# Mutating a nanobody against PagR

The target is the bacterial transcriptional repressor PagR: MMEDEGSTTRGDDTTRESPLPELDLVPMGTLCRAAECLKVMAHPQRLQIVDILMESQARQTEMTVNQIARLCGLPPHQACEHLRLLKGYNLLDSERRGRTVIYRIVDPRLPGLLTCIRRCCDIRNPQTS

The starting nanobody, numbered sequentially like the target: QVQLVESGGGSVQAGGSLRLSCAASGVTDAILNMGWFRQAPGKQREFVAAIYSGAIVPYYADSVKGRFTITRDNAKNTMYLQMDSLKPEDTAVYYCNALVIYSKGTLERYWGQGTQVTVSS

Co-folded model of the target and the binder:
Amino acid sequence: MMEDEGSTTRGDDTTRESPLPELDLVPMGTLCRAAECLKVMAHPQRLQIVDILMESQARQTEMTVNQIARLCGLPPHQACEHLRLLKGYNLLDSERRGRTVIYRIVDPRLPGLLTCIRRCCDIRNPQTS
Amino acid sequence: QVQLVESGGGSVQAGGSLRLSCAASGVTDAILNMGWFRQAPGKQREFVAAIYSGAIVPYYADSVKGRFTITRDNAKNTMYLQMDSLKPEDTAVYYCNALVIYSKGTLERYWGQGTQVTVSS
């Protein structure tokens, strides 16, 4: 029977509003970082680049910027711009290998996102007309 | 430290089946992917299969699609390779590996010691 007055009454009018429910909300800082990741990934060519890197990284085959550009159907400078952007958001990292640069996925959230995208295509319609 | 231990190798006749296991210890939720490679005598190590954490669709080498199935038990940090319809060409030492991501892009890849699979005609 000790200190059971956990409720605090405040305000100038007791009938204004009910107290909000106690919810276990995601911290706003976490939401900001997630939103930045989603915003960066909301581009079909960047999604394709990440999809390529997921497979090459799983197979342990290293891809040059030129190879990535060829697979995406992009000029090399555009692929490079996308790769630098993805690196700038810490989704990828890079390593210099002589005159070339190799990119790798370093964000553990990306595989789950790409799996969701692949399932969306499979579930929706493997055959689009 | 991360350690990978394979098991389940052995000898089998063509058309038979084997199931490999790879148990990872010393690992947190930082595994990015796990997979299998194999190396036959006199050949380079080649990719067999891999699966990312949080993914349901694995990757397979063309030579094993439809015959091999990779699965992962995240609760046990254990990966399995079910090998069906085995051929003599599947004879090799099979190595599991894990790619572990540490803070902000430090990546380390770990390999098991390998397990022998022998398929006789």
């Amino acid at each position: 029977m000790m200190e059971d007055e956990g409720s605090t009454t405040r305000g100038d009018d007791t009938t204004r509003e009910s107290p909000l429910p106690e919810l276990d909300l995601v911290p706003m800082g976490t939401l900001c970082r997630a939103a930045e990741c989603l915003k960066v990934m909301a581009h079909p060519q960047r999604l394709q680049i990440v999809d390529i890197l997921m497979e090459s990284q799983a197979r342990q085959t290293e891809m040059t910027v030129n190879q990535i550009a060829r697979l995406c159907g992009l000029p090399p400078h555009q692929a490079c711009e996308h790769l630098r952007l993805l690196k700038g958001y810490n989704l990828l990292d890079s390593e210099r290998r002589g005159r070339t640069v190799i990119y790798r996925i370093v964000d553990p959230r990306l595989p789950g996102l790409l799996t969701c995208i692949r399932r969306c295509c499979d579930i929706r319609n493997p055959q689009t007309s | 430290q991360v350690q990978l231990v394979e098991s389940g190798g052995g000898s089998v006749q063509a058309g038979g089946s084997l199931r490999l296991s790879c148990a990872a210890s010393g690992v947190t939720d930082a595994i990015l992917n796990m997979g299998w490679f194999r190396q036959a005598p006199g050949k380079q190590r080649e990719f067999v299969a891999a699966i990312y954490s949080g993914a349901i669709v694995p990757y397979y080498a063309d030579s094993v699609k439809g015959r091999f199935t990779i699965t992962r038990d995240n609760a046990k940090n254990t990966m399995y390779l079910q090998m069906d319809s085995l051929k003599p060409e599947d004879t090799a030492v099979y190595y599991c590996n894990a790619l572990v991501i540490y803070s902000k892009g430090t990546l380390e890849r770990y390999w098991g010691q390998g397990t022998q699979v022998t398929v006789s005609s």

All structures and binding changes here are computed predictions, not measurements.

## 1. Candidate G105R

Does G105R improve predicted binding?

Result: Yes, and it becomes the reference. In CDR3, Gly105 only grazes the target's Asp93 and Val106, whereas arginine hydrogen-bonds to target Asn90, so its reach probably helps. The binder's Leu32 also gains packing on target Pro108, and its Tyr52 bonds to the backbone of target Ala58.

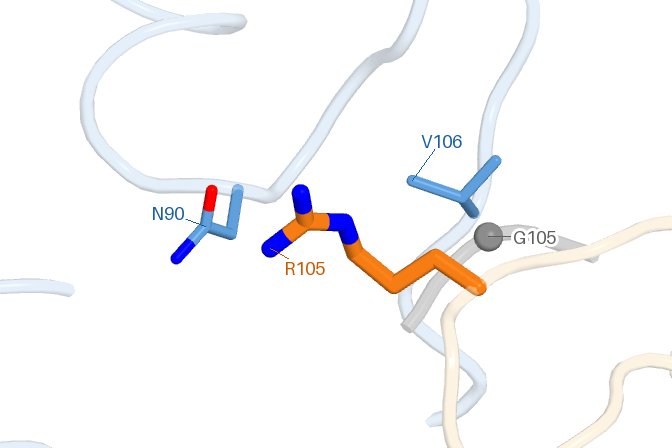
G105R with target Asn90 and Val106, showing the old side chain in gray, the new in orange and target residues in blue. Dashes in these pictures mark polar contacts in a single prediction; only those that persist from model to model count as bonds in the text.

## 2. Candidate G54V

Is G54V expected to keep, gain or lose binding?

Result: It is likely to keep it, so the reference stays. In CDR2, glycine skims the target's Gly112 and Thr115, and valine merely skims Pro108 and Gly112. The added bulk finds no firm packing, and a few contacts elsewhere lapse.

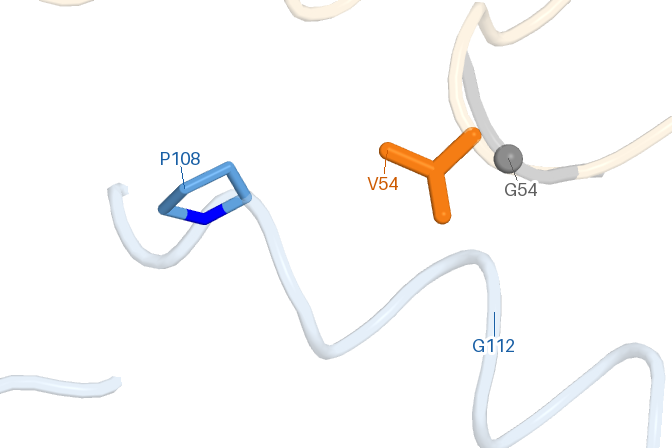
G54V with target Pro108 and Gly112.

## 3. Candidate L99Q

Does L99Q reduce the binder's modelled hold?

Result: No, the hold is about the same, and the reference stays. This CDR3 position trades packing against the target's Gln57 for a hydrogen bond to it. The amides suit each other, but lost packing by the binder's Leu32 and Ala50 may offset that.

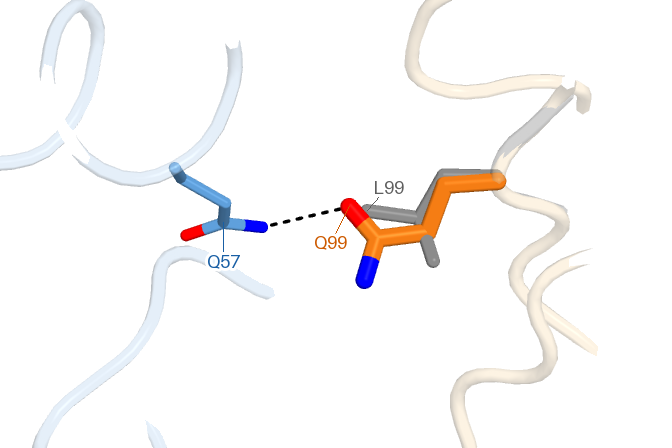
L99Q with target Gln57.

## 4. Candidate V57S

Is V57S bad news for predicted binding?

Result: No, it is neutral, and is not kept. Val57 in CDR2 only brushes the target's Arg118, and serine makes no lasting contact. The binder's Tyr59 gains a hydrogen bond to Arg118, while its Arg105 loses the one to Asn90.

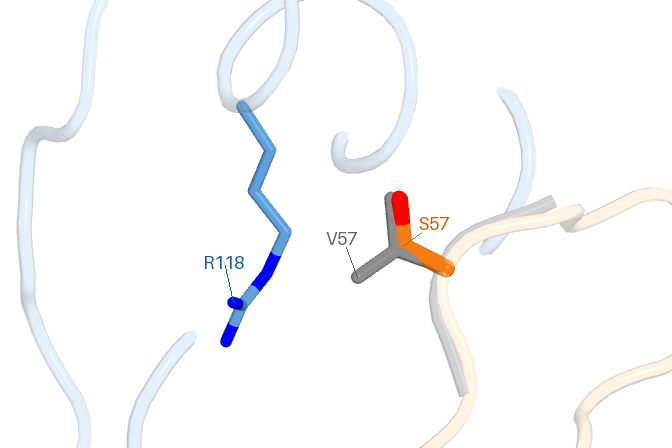
V57S with target Arg118.

## 5. Candidate G54V, Y59S, I101L

Do G54V, Y59S and I101L together improve predicted binding?

Result: No, they cause a large regression and are dropped. No reliable pose emerges, so the new contacts are unknown. In the reference, CDR2's Tyr59 lies against the target's Met54, Glu55 and Ala58, and CDR3's Ile101 against Val106 and Pro108. G54V alone is neutral, which casts suspicion on the other two mutations without separating them.

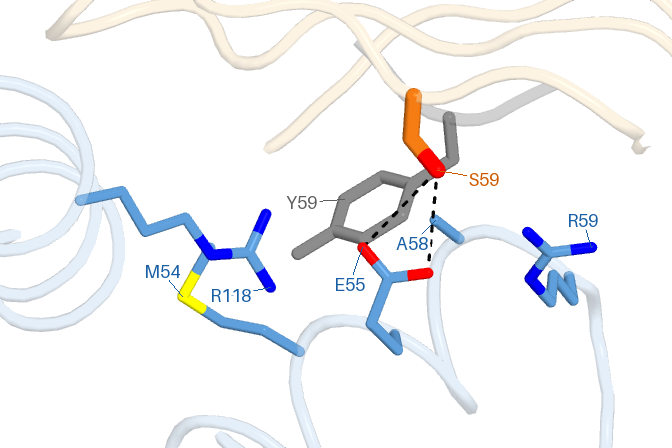
Y59S with target Met54, Glu55, Ala58, Arg59 and Arg118.

## 6. Candidate R109N

Should R109N be expected to keep, gain or lose binding?

Result: It should keep it, leaving the reference unchanged. Arg109 in CDR3 rests against the target's Gln60, and asparagine hydrogen-bonds to that residue instead. The positive charge appears dispensable here.

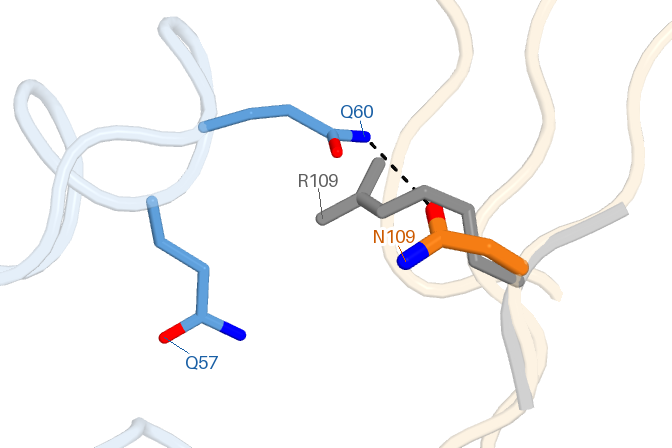
R109N with target Gln57 and Gln60.

## 7. Candidate L32S, Y59N, N97I

Do L32S, Y59N and N97I loosen the predicted hold?

Result: Yes, greatly, and they are discarded. The complex cannot be placed with confidence. Leu32 in CDR1 normally packs against the target's Pro108 and Pro111, Tyr59 covers the Met54 helix, and Asn97 in CDR3 just reaches Gln60. Replacing two large side chains with small polar ones plausibly removes needed packing, though no mutation is isolated.

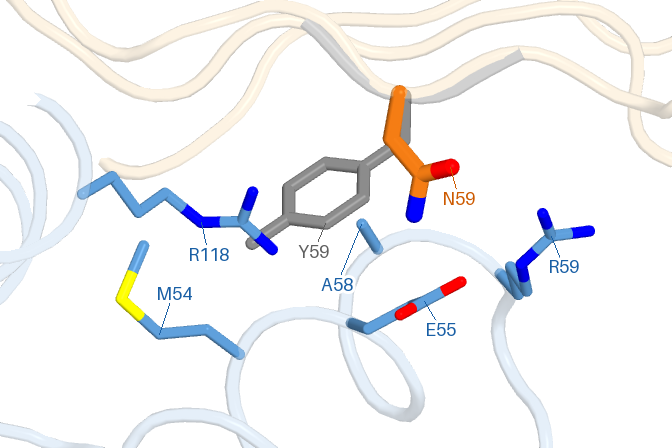
Y59N, laid onto the earlier design's pose, with target Met54, Glu55, Ala58, Arg59 and Arg118.

## 8. Candidate G54V, L99Q, R109Q

Is combining G54V, L99Q and R109Q bad news for modelled binding?

Result: No, it rises, and this becomes the reference. The binder's Val54 now packs against target Pro111 and Gly112. Its Gln99 hydrogen-bonds to both the side chain and backbone of target Gln57, and its Gln109 replaces packing on Gln60 with a hydrogen bond. G54V and L99Q are each neutral alone and R109Q is untested alone, so the credit goes to the combination.

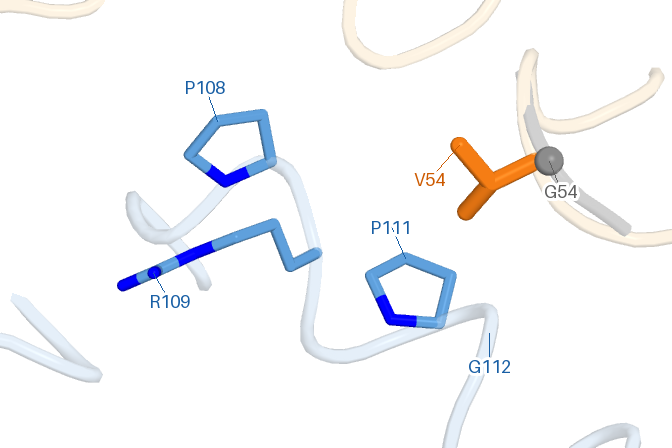
G54V with target Pro108, Arg109, Pro111 and Gly112.

## 9. Candidate Q99Y, I101L, Q109T

Do Q99Y, I101L and Q109T represent an improvement in predicted binding?

Result: No, a large regression, so the reference stands. Tyr99 packs against the target's Gln57 and Gln60 but forfeits the hydrogen bonds to Gln57. Thr109, probably too short, loses the bond to Gln60. Leu101 keeps target Val106 and Pro108 but loses Asp107. Any of these CDR3 changes could contribute.

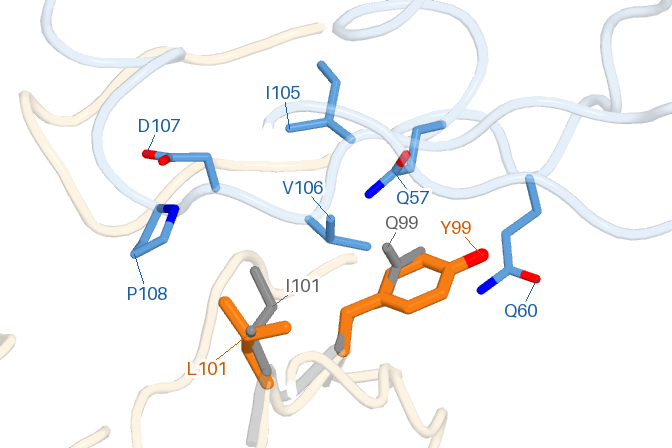
I101L and Q99Y with target Gln57, Gln60, Ile105, Val106, Asp107 and Pro108.

## 10. Candidate I101H

Is I101H likely to keep, gain or lose binding?

Result: It is predicted to lose binding and is not kept. Ile101 fits along the target loop of Val106, Asp107 and Pro108, whereas histidine reaches only Val106. The binder's Leu32 also leaves target Pro111. A flat, polar ring seems a poorer match for this loop than branched, nonpolar isoleucine.

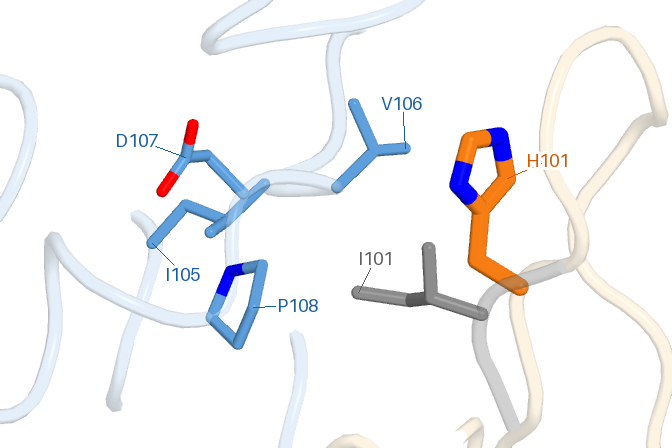
I101H with target Ile105, Val106, Asp107 and Pro108.

## 11. Candidate S53V, A55G, V100I

Do S53V, A55G and V100I weaken the modelled hold?

Result: No, it becomes firmer, making this the reference. Ala55 in CDR2 only grazes the target's Pro111 and Thr115, while glycine bonds to Thr115 through its backbone, perhaps helped by greater flexibility. The binder's Leu32 gains target Ile105. Positions 53 in CDR2 and 100 in CDR3 make no stable contact before or after, but indirect effects remain possible.

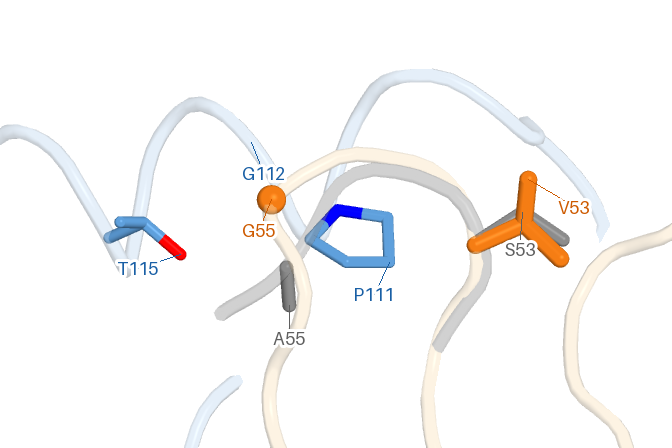
A55G and S53V with target Pro111, Gly112 and Thr115.

## 12. Candidate A30T, P58T, E108Q

Are A30T, P58T and E108Q bad news for predicted binding?

Result: No, they are neutral, and the reference stays. Threonine at CDR1 position 30 packs against the target's Pro108 just as alanine does. Binder positions 58 in CDR2 and 108 in CDR3 have no persistent target contact in either form, which may explain their tolerance.

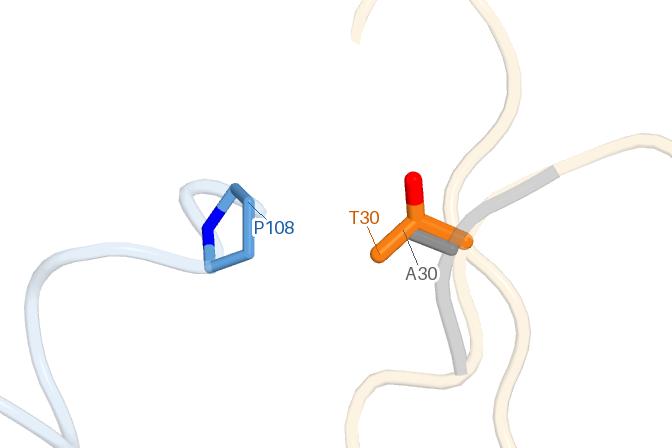
A30T with target Pro108.

## 13. Candidate Y52W, V54W, I101M

Do Y52W, V54W and I101M improve computed binding?

Result: No, it declines, and they are dropped. Trp52 in CDR2 keeps tyrosine's hydrogen bond to the target's Met54 backbone and trades Ala58 for Gln57 and Ile105. Position 54 moves from target Arg109 to Pro108. Met101 retains only Val106, and CDR1 loses its packing on Ile105, Pro108 and Pro111. The bulky rings may displace CDR1, or the loss of isoleucine may be responsible.

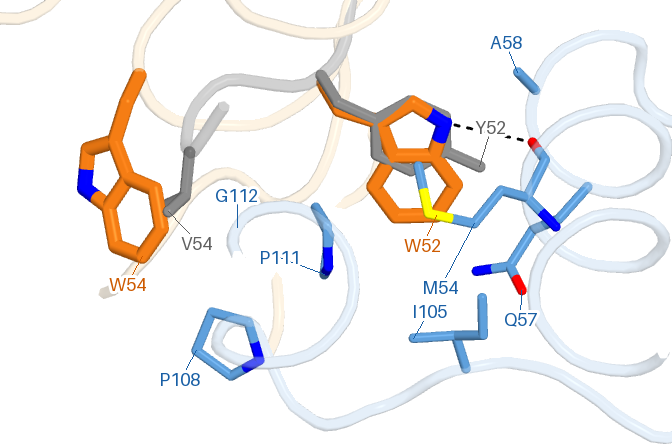
Y52W and V54W with target Met54, Gln57, Ala58, Ile105, Pro108, Pro111 and Gly112.

## 14. Candidate Y52I, I101F, R105S

Are Y52I, I101F and R105S expected to keep, gain or lose binding?

Result: They are likely to lose a great deal, so the reference stands. Ile52 still touches the target's Met54 but gives up the hydrogen bond and the packing on Ala58 and Pro111. Phe101 loses target Asp107, and Ser105 hardly reaches Val106, against which arginine packs. These losses probably add up.

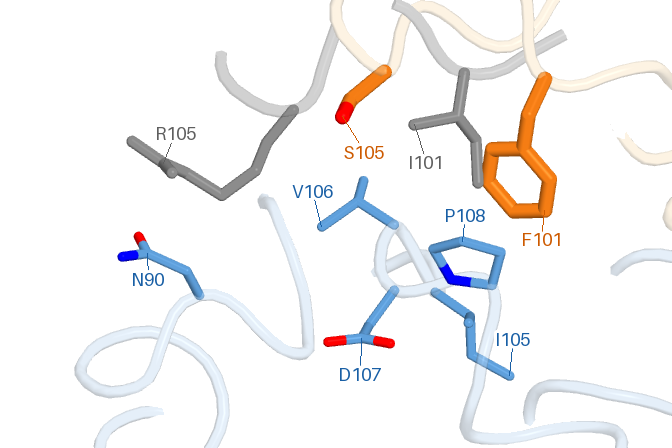
I101F and R105S with target Asn90, Ile105, Val106, Asp107 and Pro108.

## 15. Candidate V54Q, V57G, Q109N

Do V54Q, V57G and Q109N reduce the predicted hold?

Result: Yes, and they are not kept. The binder's Val54 packs against target Arg109 and its Val57 against Met54, but neither replacement makes steady contact. Its Gly55 also loses the bond to Thr115. Asn109 still bonds to target Gln60, so the CDR2 changes are the likelier cause.

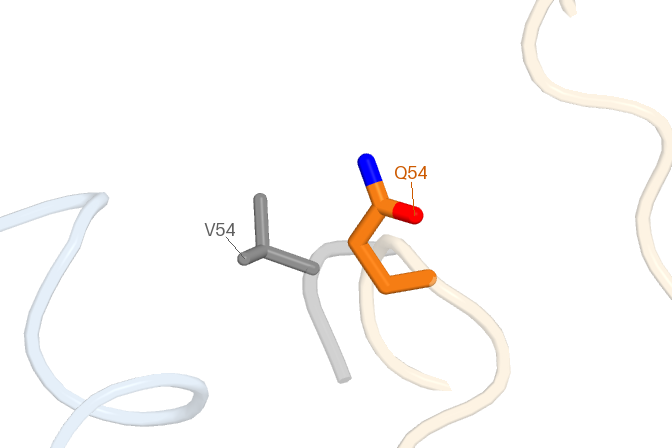
V54Q, with the old binder laid onto the new pose and no target residue close enough to draw.

## The final design

Candidate 11 is the best overall, carrying S53V, G54V, A55G, L99Q, V100I, G105R and R109Q. Its interface is confidently modelled, and it is predicted to bind far better than the starting nanobody.

Its sequence: QVQLVESGGGSVQAGGSLRLSCAASGVTDAILNMGWFRQAPGKQREFVAAIYVVGIVPYYADSVKGRFTITRDNAKNTMYLQMDSLKPEDTAVYYCNAQIIYSKRTLEQYWGQGTQVTVSS

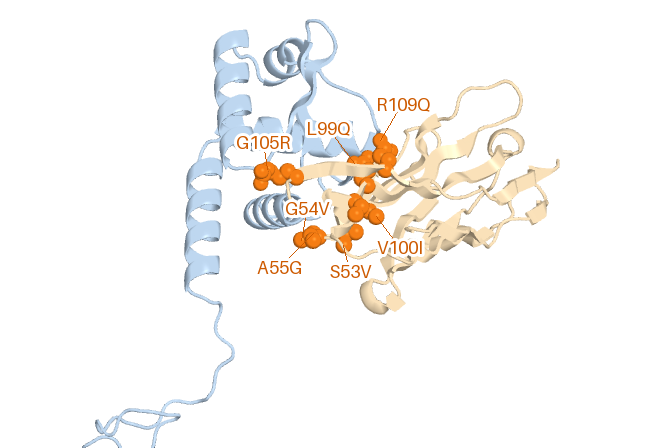
The final complex, with the target in pale blue, the binder in pale orange and side chains that differ from the start as orange spheres.

## What PagR wants from a binder

Along the target's Met54 to Gln60 stretch, the predictions favor aromatic packing with hydrogen bonds. The binder's Tyr52 and Tyr59 cover Met54 and Ala58, while framework Phe37, Phe47 and Trp111 pack against Ala58, Arg59 and Gln60. Amides at binder positions 97, 99 and 109 suit the target's Gln57 and Gln60.

From target Ile105 to Pro111, they favor branched nonpolar side chains at binder Leu32 and Ile101. Arg105 also helps, though it ends up against Val106 rather than Asn90. Val54 and Gly55 fit the helix bearing target Arg109 and Thr115, although each is adopted only in combination.

The predictions argue against replacing Ile101: every candidate that does so fares worse, though only histidine is tested alone. With less certainty, they also disfavor shrinking Leu32 or either tyrosine, putting bulky rings at both 52 and 54, and removing the amides at 99 and 109 together.